Shaping a minibinder against a GTP-binding protein from the TACK group

The target, a GTP-binding protein from the TACK group or one domain of it: MRTARYSEISRKMRGADLVIHVIDARAPHLTRSPRLESMAEDRGIPLILALNKVDLVPEDVVRGWLLRLRSEGTPVAPISATGRLGTLRLRRLILRTAGRRPCRVLVVGYPKVGKSSLVNVLKGRHSASTSPVPGSPGYTRHFQLYRGRSGIYLVDSPGILPPEGGPLEMVVRGASPESLRNPVTPALELLRLAYRVEPELTEEYVGEPGEPSTDSLASLALRRGAIFRSTGEPNLAEAARMVIRDYHRGRLRAYFRPEWLSP

The starting design, an 84-residue minibinder: DEVRDRLRALRDRLAALVAKGDVTRRDLFAFFREQFDEADEAGGAGVDEIQDRMEVIQEQFLSALSRGDADLDRALRRFDRSIN

Here is the predicted structure of the unmutated complex.
Amino acid sequence: MRTARYSEISRKMRGADLVIHVIDARAPHLTRSPRLESMAEDRGIPLILALNKVDLVPEDVVRGWLLRLRSEGTPVAPISATGRLGTLRLRRLILRTAGRRPCRVLVVGYPKVGKSSLVNVLKGRHSASTSPVPGSPGYTRHFQLYRGRSGIYLVDSPGILPPEGGPLEMVVRGASPESLRNPVTPALELLRLAYRVEPELTEEYVGEPGEPSTDSLASLALRRGAIFRSTGEPNLAEAARMVIRDYHRGRLRAYFRPEWLSP
Amino acid sequence: DEVRDRLRALRDRLAALVAKGDVTRRDLFAFFREQFDEADEAGGAGVDEIQDRMEVIQEQFLSALSRGDADLDRALRRFDRSIN
Repeated sequence: MRTARYSEISRKMRGADLVIHVIDARAPHLTRSPRLESMAEDRGIPLILALNKVDLVPEDVVRGWLLRLRSEGTPVAPISATGRLGTLRLRRLILRTAGRRPCRVLVVGYPKVGKSSLVNVLKGRHSASTSPVPGSPGYTRHFQLYRGRSGIYLVDSPGILPPEGGPLEMVVRGASPESLRNPVTPALELLRLAYRVEPELTEEYVGEPGEPSTDSLASLALRRGAIFRSTGEPNLAEAARMVIRDYHRGRLRAYFRPEWLSP
Repeated sequence: DEVRDRLRALRDRLAALVAKGDVTRRDLFAFFREQFDEADEAGGAGVDEIQDRMEVIQEQFLSALSRGDADLDRALRRFDRSIN
């Protein structure tokens, strides 16, 4: 399954002039894929980082991440695809980096980083579809190109990176809470991250003061009606899944600060 | 024209928000997200132009907010002038 996803991304890159790697401003270091970046570099295809969801983190946090990412020499655009923030500048960066029109763009990222919202913004309301773009060697009719704005063409389906890593990484990388064997562990890690950066908001979210614990999940479960019907006892796993869904939907304010990472 | 009329409606809704006072960054994000969603739903000629213009206006108001509430009134007057 994971090999098939990377093979699909590799095939799609053959039809692209530029790759947009969508990453999450709440966790840029965990939503980057060095494997994806190496794949693009090995093929000589330019890559842009789209630092999405900047509306969910403080401005100083975004600025700090931009400084770190740009010091590596990779073009980075801070955006909110759903909030339509920074997307005009992203279009200009795409065209400047590719240095040509038409420009065929492949969007790649982990689940739930906002790939589809970004594609919709780049397409605009009046996008055309179904016509192959001439001059794409080896490109098959299995991948449609959508005509976007400003001479940008989009591969019809974004590349989806398979989630991997420990409990927190899986959630941050967009794994479905229903697919997790133990959702309690990563939900607690998310709540503790939220508490570290937004203690008052996190206490409001949980409904009690102090550092989150399994007692915090029990309290949340009772407040949200996540209970075992037969006993009325708190269902911690369901409460944990609610926390994870809330993170994915931007309702839980949890993010990493760039200064927590080594220089 | 239709684009101008839609921008004037946006200006009026922004003016109402600013008049309430105590506007936060989250208030502005939520306001504009609703406006972008409504524009997307409505569609029509010039919708891409309206959405591009709304993106510029959003950045101007977020910038004004970081300087203080008095600058929101200035941003609103600047927006009003830009419609003409």

The site centers on target residues T82 to R91, where a loop runs into a helix. Around them lie the target's D55, E59, G124 to H126, R149 and R253. The binder meets this arginine-rich surface with its second and third helices. Every structure and binding outcome here is computed, not measured.

Each variant carries one or two swaps in the binder and is compared with the incumbent, the best design so far.

What happens when E55W and E59D are made together in helix 3?

Result: a far poorer predicted binder, with no reliable placement on the target. Binder E55 packs against the target's R84, T87 and L88, and hydrogen-bonds to T87 and the backbone of G86, T87 and L88. Binder E59 bonds to the G86 backbone and forms a salt bridge with R89. Either swap could be responsible.

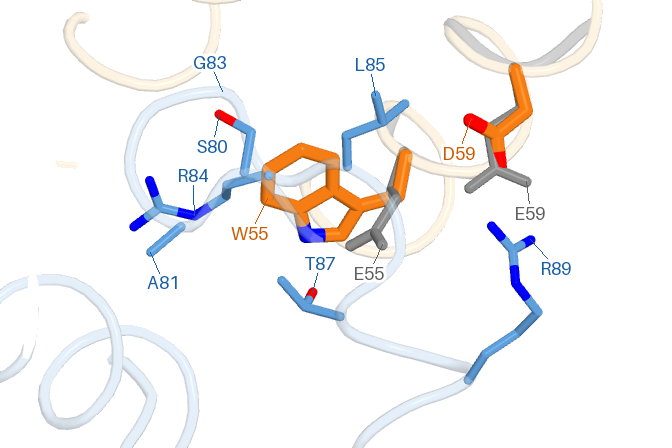
E55W and E59D laid onto the earlier pose near target R84, T87 and R89, with old side chains gray, new ones orange and target residues blue. Throughout, dashed lines are the polar contacts of just the one model drawn; the discussion ignores those that don't recur across predictions.

How does V47A, in helix 3, fare?

Result: predicted binding is poorer. Valine rests against the target's R125, while the alanine variant has no dependable pose. Alanine may be too short to cover the arginine's hydrocarbon stem.

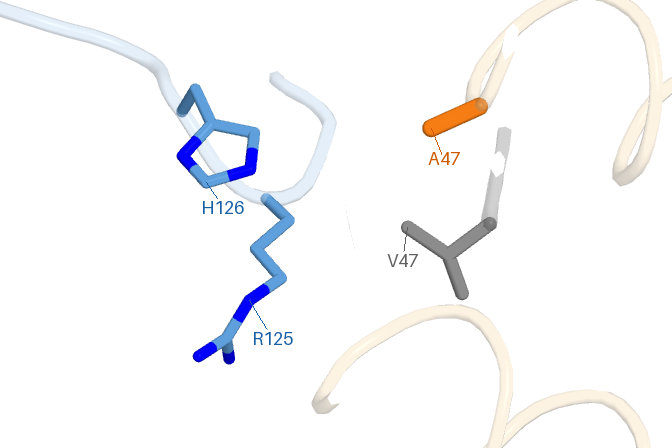
V47A beside target R125 and H126.

What about G44R, in the loop between helices 2 and 3?

Result: a better predicted binder, and the new incumbent. Glycine only grazes the target's H126, and arginine makes no lasting contact. Binder D40 gains a salt bridge with target R125, so the benefit may be indirect.

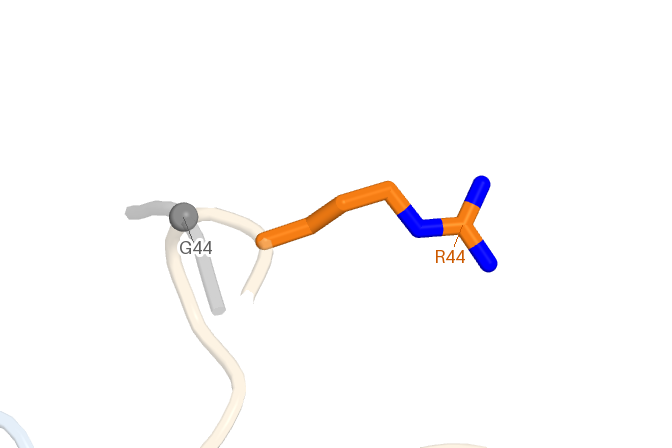
G44R, with no target residue close enough to draw.

Does G46S, in the same loop, make a difference?

Result: the variant is a better predicted binder and takes over. Neither glycine nor serine holds a contact with the target, and binder L62 loses its packing against target L85. The contacts do not explain the gain.

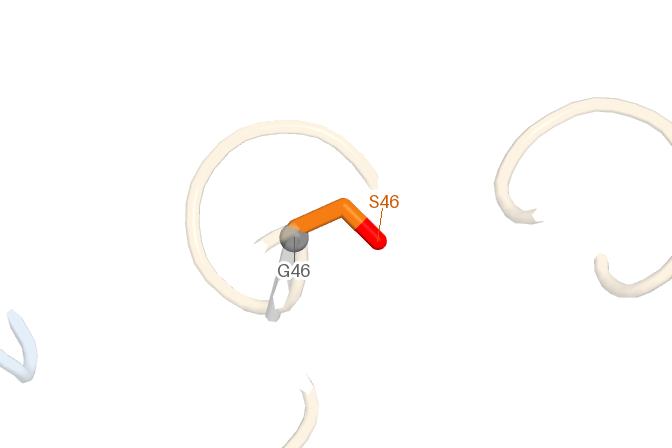
G46S, with no target residue within drawing range.

What follows from E55Q, which replaces an acid with its amide?

Result: the design becomes a far poorer predicted binder, and its pose is uncertain. Glutamate sits where a target helix begins, at G86 to L88. Backbone NH groups at a helix start welcome a negative charge. Glutamine keeps the shape, so the loss probably reflects the missing carboxylate.

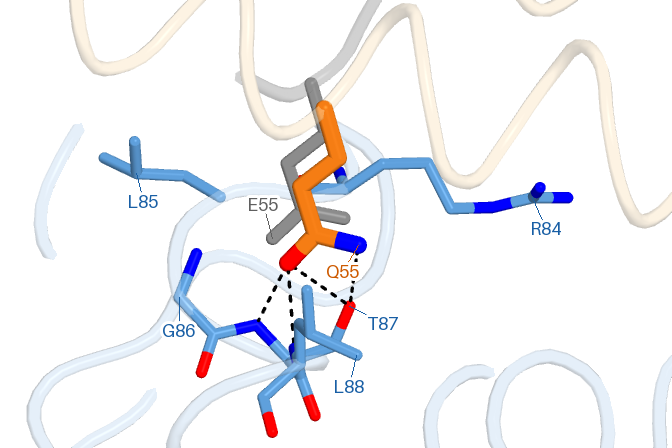
E55Q among target R84 to L88.

And reversing a helix 3 charge with E59R?

Result: a poorer predicted binder. The new arginine packs against the target's R89, but a salt bridge gives way to neighboring positive charges. Repulsion likely outweighs the packing.

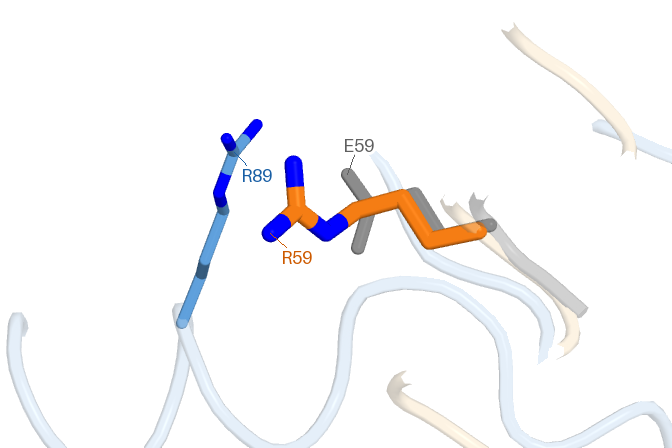
E59R next to target R89.

How does helix 3 take D52I?

Result: predicted binding is far poorer, with no trustworthy pose. Aspartate packs on the target's L88 and forms salt bridges with R91 and R149. Isoleucine might suit the leucine, but presumably leaves those arginines without a partner.

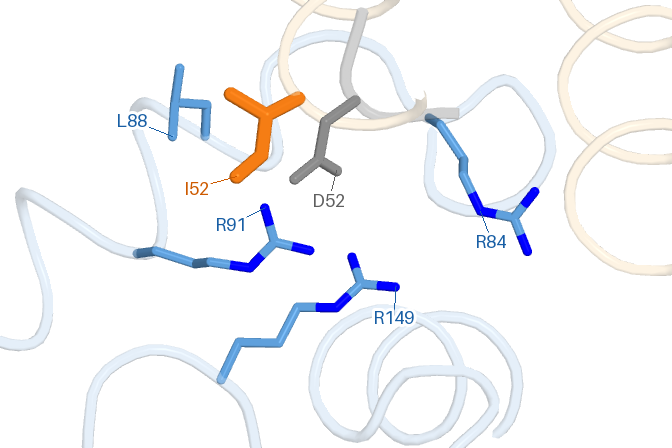
D52I facing target L88, R91 and R149.

What does an aromatic ring do in E55Y?

Result: this is a far poorer predicted binder, lacking a settled position. Tyrosine can hydrogen-bond, but its bulky, neutral side chain seems a poor substitute for a carboxylate against the target backbone.

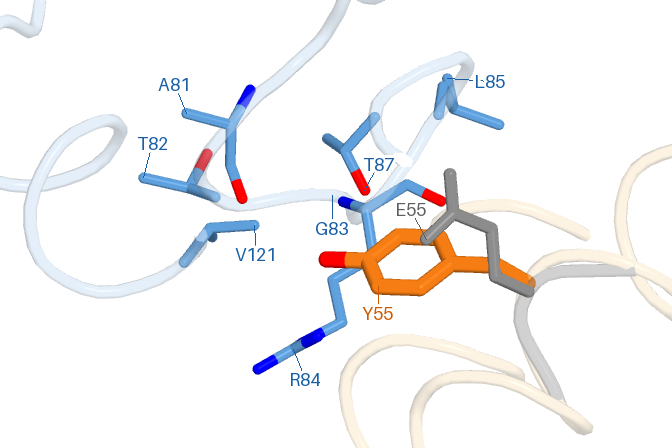
E55Y laid onto the earlier pose near target R84, L85 and T87.

What if the same position turns positive, with E55R?

Result: a far poorer predicted binder, with no convincing pose. Arginine donates hydrogen bonds where the target's helix start appears to need an acceptor, and target R84 and R91 could repel it.

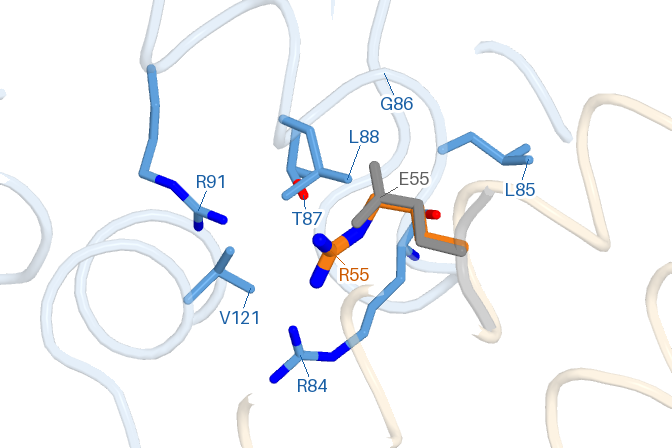
E55R laid onto the earlier pose near target R84 to L88 and R91.

Over in helix 2, what comes of F36K?

Result: the variant is a far poorer predicted binder and cannot be placed reliably. Phenylalanine lies against the target's R84, and aromatic rings pair well with arginine. Lysine removes the ring and brings a like charge, and either could hurt.

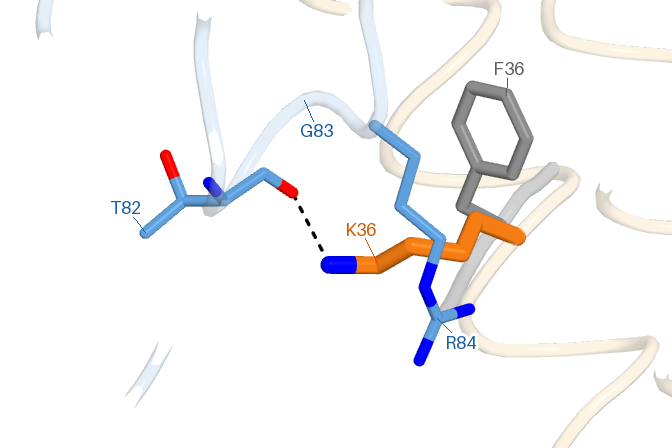
F36K near target T82, G83 and R84.

How does R25D, in helix 2, do together with E55Y?

Result: a far poorer predicted binder, its pose unresolved. Binder R25 forms a salt bridge with the target's E59, which aspartate would be expected to repel. But E55Y alone already causes a large drop, so the effect of R25D is unknown.

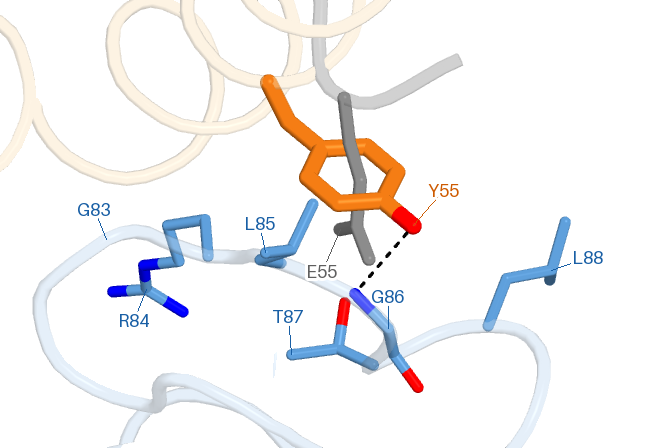
The E55Y swap of this pair beside target G83 to L88.

What is the effect of D40N, in helix 2?

Result: predicted binding is about the same, and the incumbent stays. The backbone hydrogen bond with target R125 persists, while the salt bridge to it becomes a hydrogen bond. The charge here seems dispensable, which casts doubt on that bridge as the reason G44R helps.

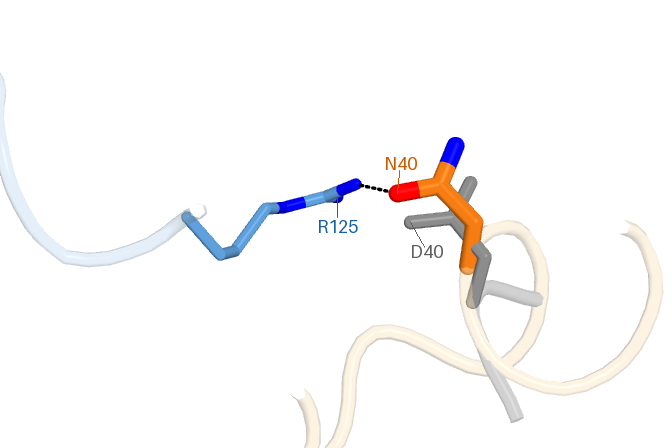
D40N beside target R125.

What about R26Y in helix 2 combined with Q51L in helix 3?

Result: the pair gives a better predicted binder, and both swaps carry forward. Binder R26 sits near the like charge of target R253, whereas tyrosine packs on it and hydrogen-bonds to it. L51 keeps glutamine's packing on target R84 but loses its hydrogen bond. Binder R33 and F36 gain packing on target T82 and G83, respectively. Relieved repulsion is plausible, though neither swap is tested alone.

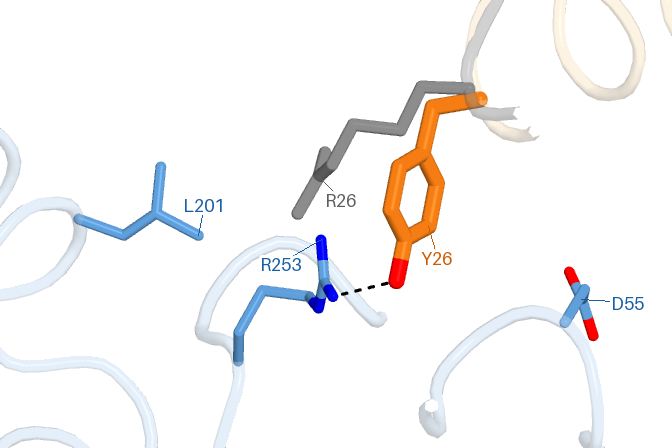
R26Y near target D55, L201 and R253.

How does the smaller amide of E55N compare?

Result: it makes a far poorer predicted binder, without a secure pose. Asparagine lacks both the charge and the reach that probably let glutamate engage the target's G86 to L88 backbone.

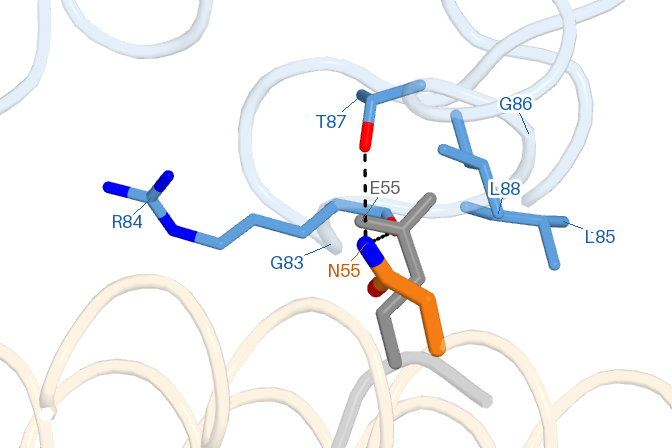
E55N among target G83 to L88.

What do two leucines, R33L in helix 2 and E55L, bring?

Result: a far poorer predicted binder, with no credible placement. Binder R33 forms a salt bridge with the target's D55 and packs on T82. Leucine side chains can supply neither that bridge nor the hydrogen bonds of binder E55. Given the other swaps at 55, E55L could suffice to explain the drop.

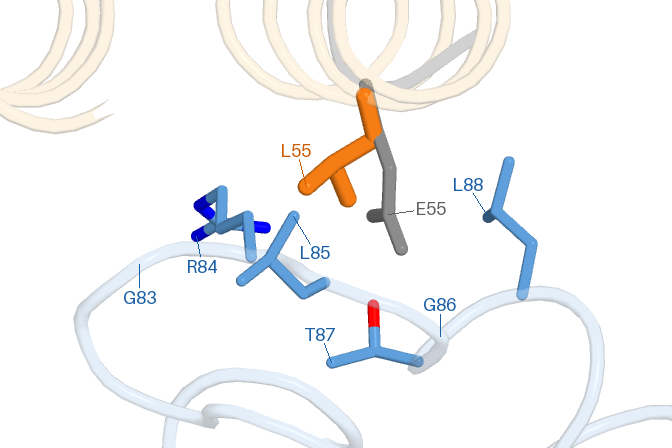
E55L laid onto the earlier pose near target G83 to L88.

And Y26D with D40W, both in helix 2?

Result: this variant is a better predicted binder and replaces the incumbent. D26 trades tyrosine's packing and hydrogen bond for a salt bridge with target R253. W40 gives up the salt bridge to target R125 but keeps the backbone hydrogen bond and packs on G124 and R125. Binder G43 gains a backbone hydrogen bond with target H126. Both swaps look chemically suitable, and the credit cannot be divided.

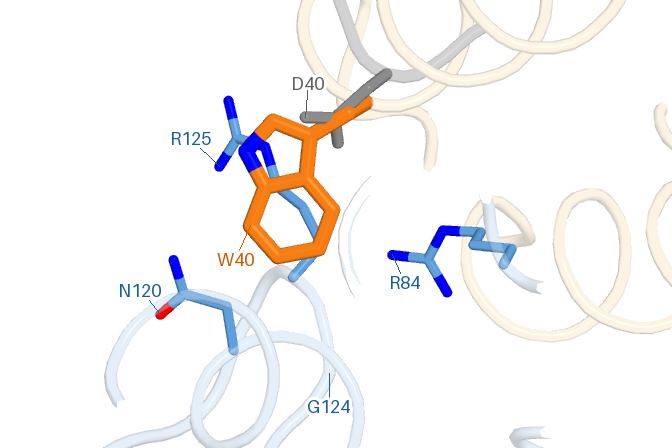
D40W near target R84, N120, G124 and R125.

The best design overall carries R26D, D40W, G44R, G46S and Q51L. It is a far better predicted binder than the start, with a confidently modelled interface.

Its sequence: DEVRDRLRALRDRLAALVAKGDVTRDDLFAFFREQFDEAWEAGRASVDEILDRMEVIQEQFLSALSRGDADLDRALRRFDRSIN

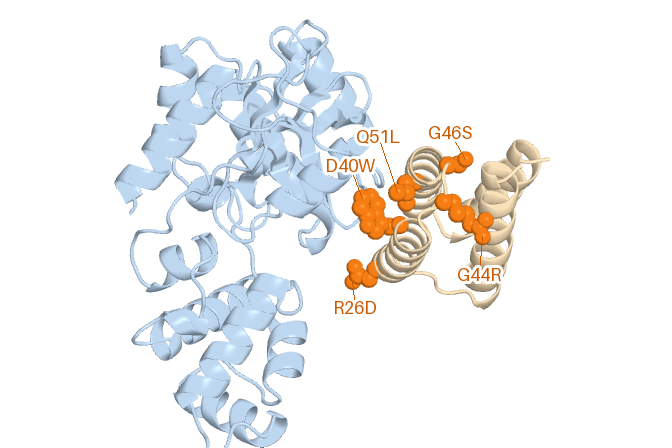
The final complex, target pale blue and binder pale orange, with side chains that differ from the start as orange spheres.

What does this target want? The predictions favor glutamate at binder position 55, facing the target's helix start at G86 to L88; every variant replacing it fares far worse. They also favor acids at binder 52, for target R91 and R149, and at binder 59, for target R89. Packing comes from an aromatic ring at binder 36 against target R84 and valine at binder 47 against target R125.

The modelled gains include arginine at 44 and serine at 46 in the binder loop, for unclear reasons. Aspartate at 26, tryptophan at 40 and leucine at 51 are supported only as parts of pairs. Binder R25, F29, R33, D48 and Q58 also contact the target, but their individual worth is untested.

The predictions argue against neutralizing binder 52 or 55, shrinking 47 to alanine, and pointing positive side chains at the target's arginines, as at binder 36 and 59.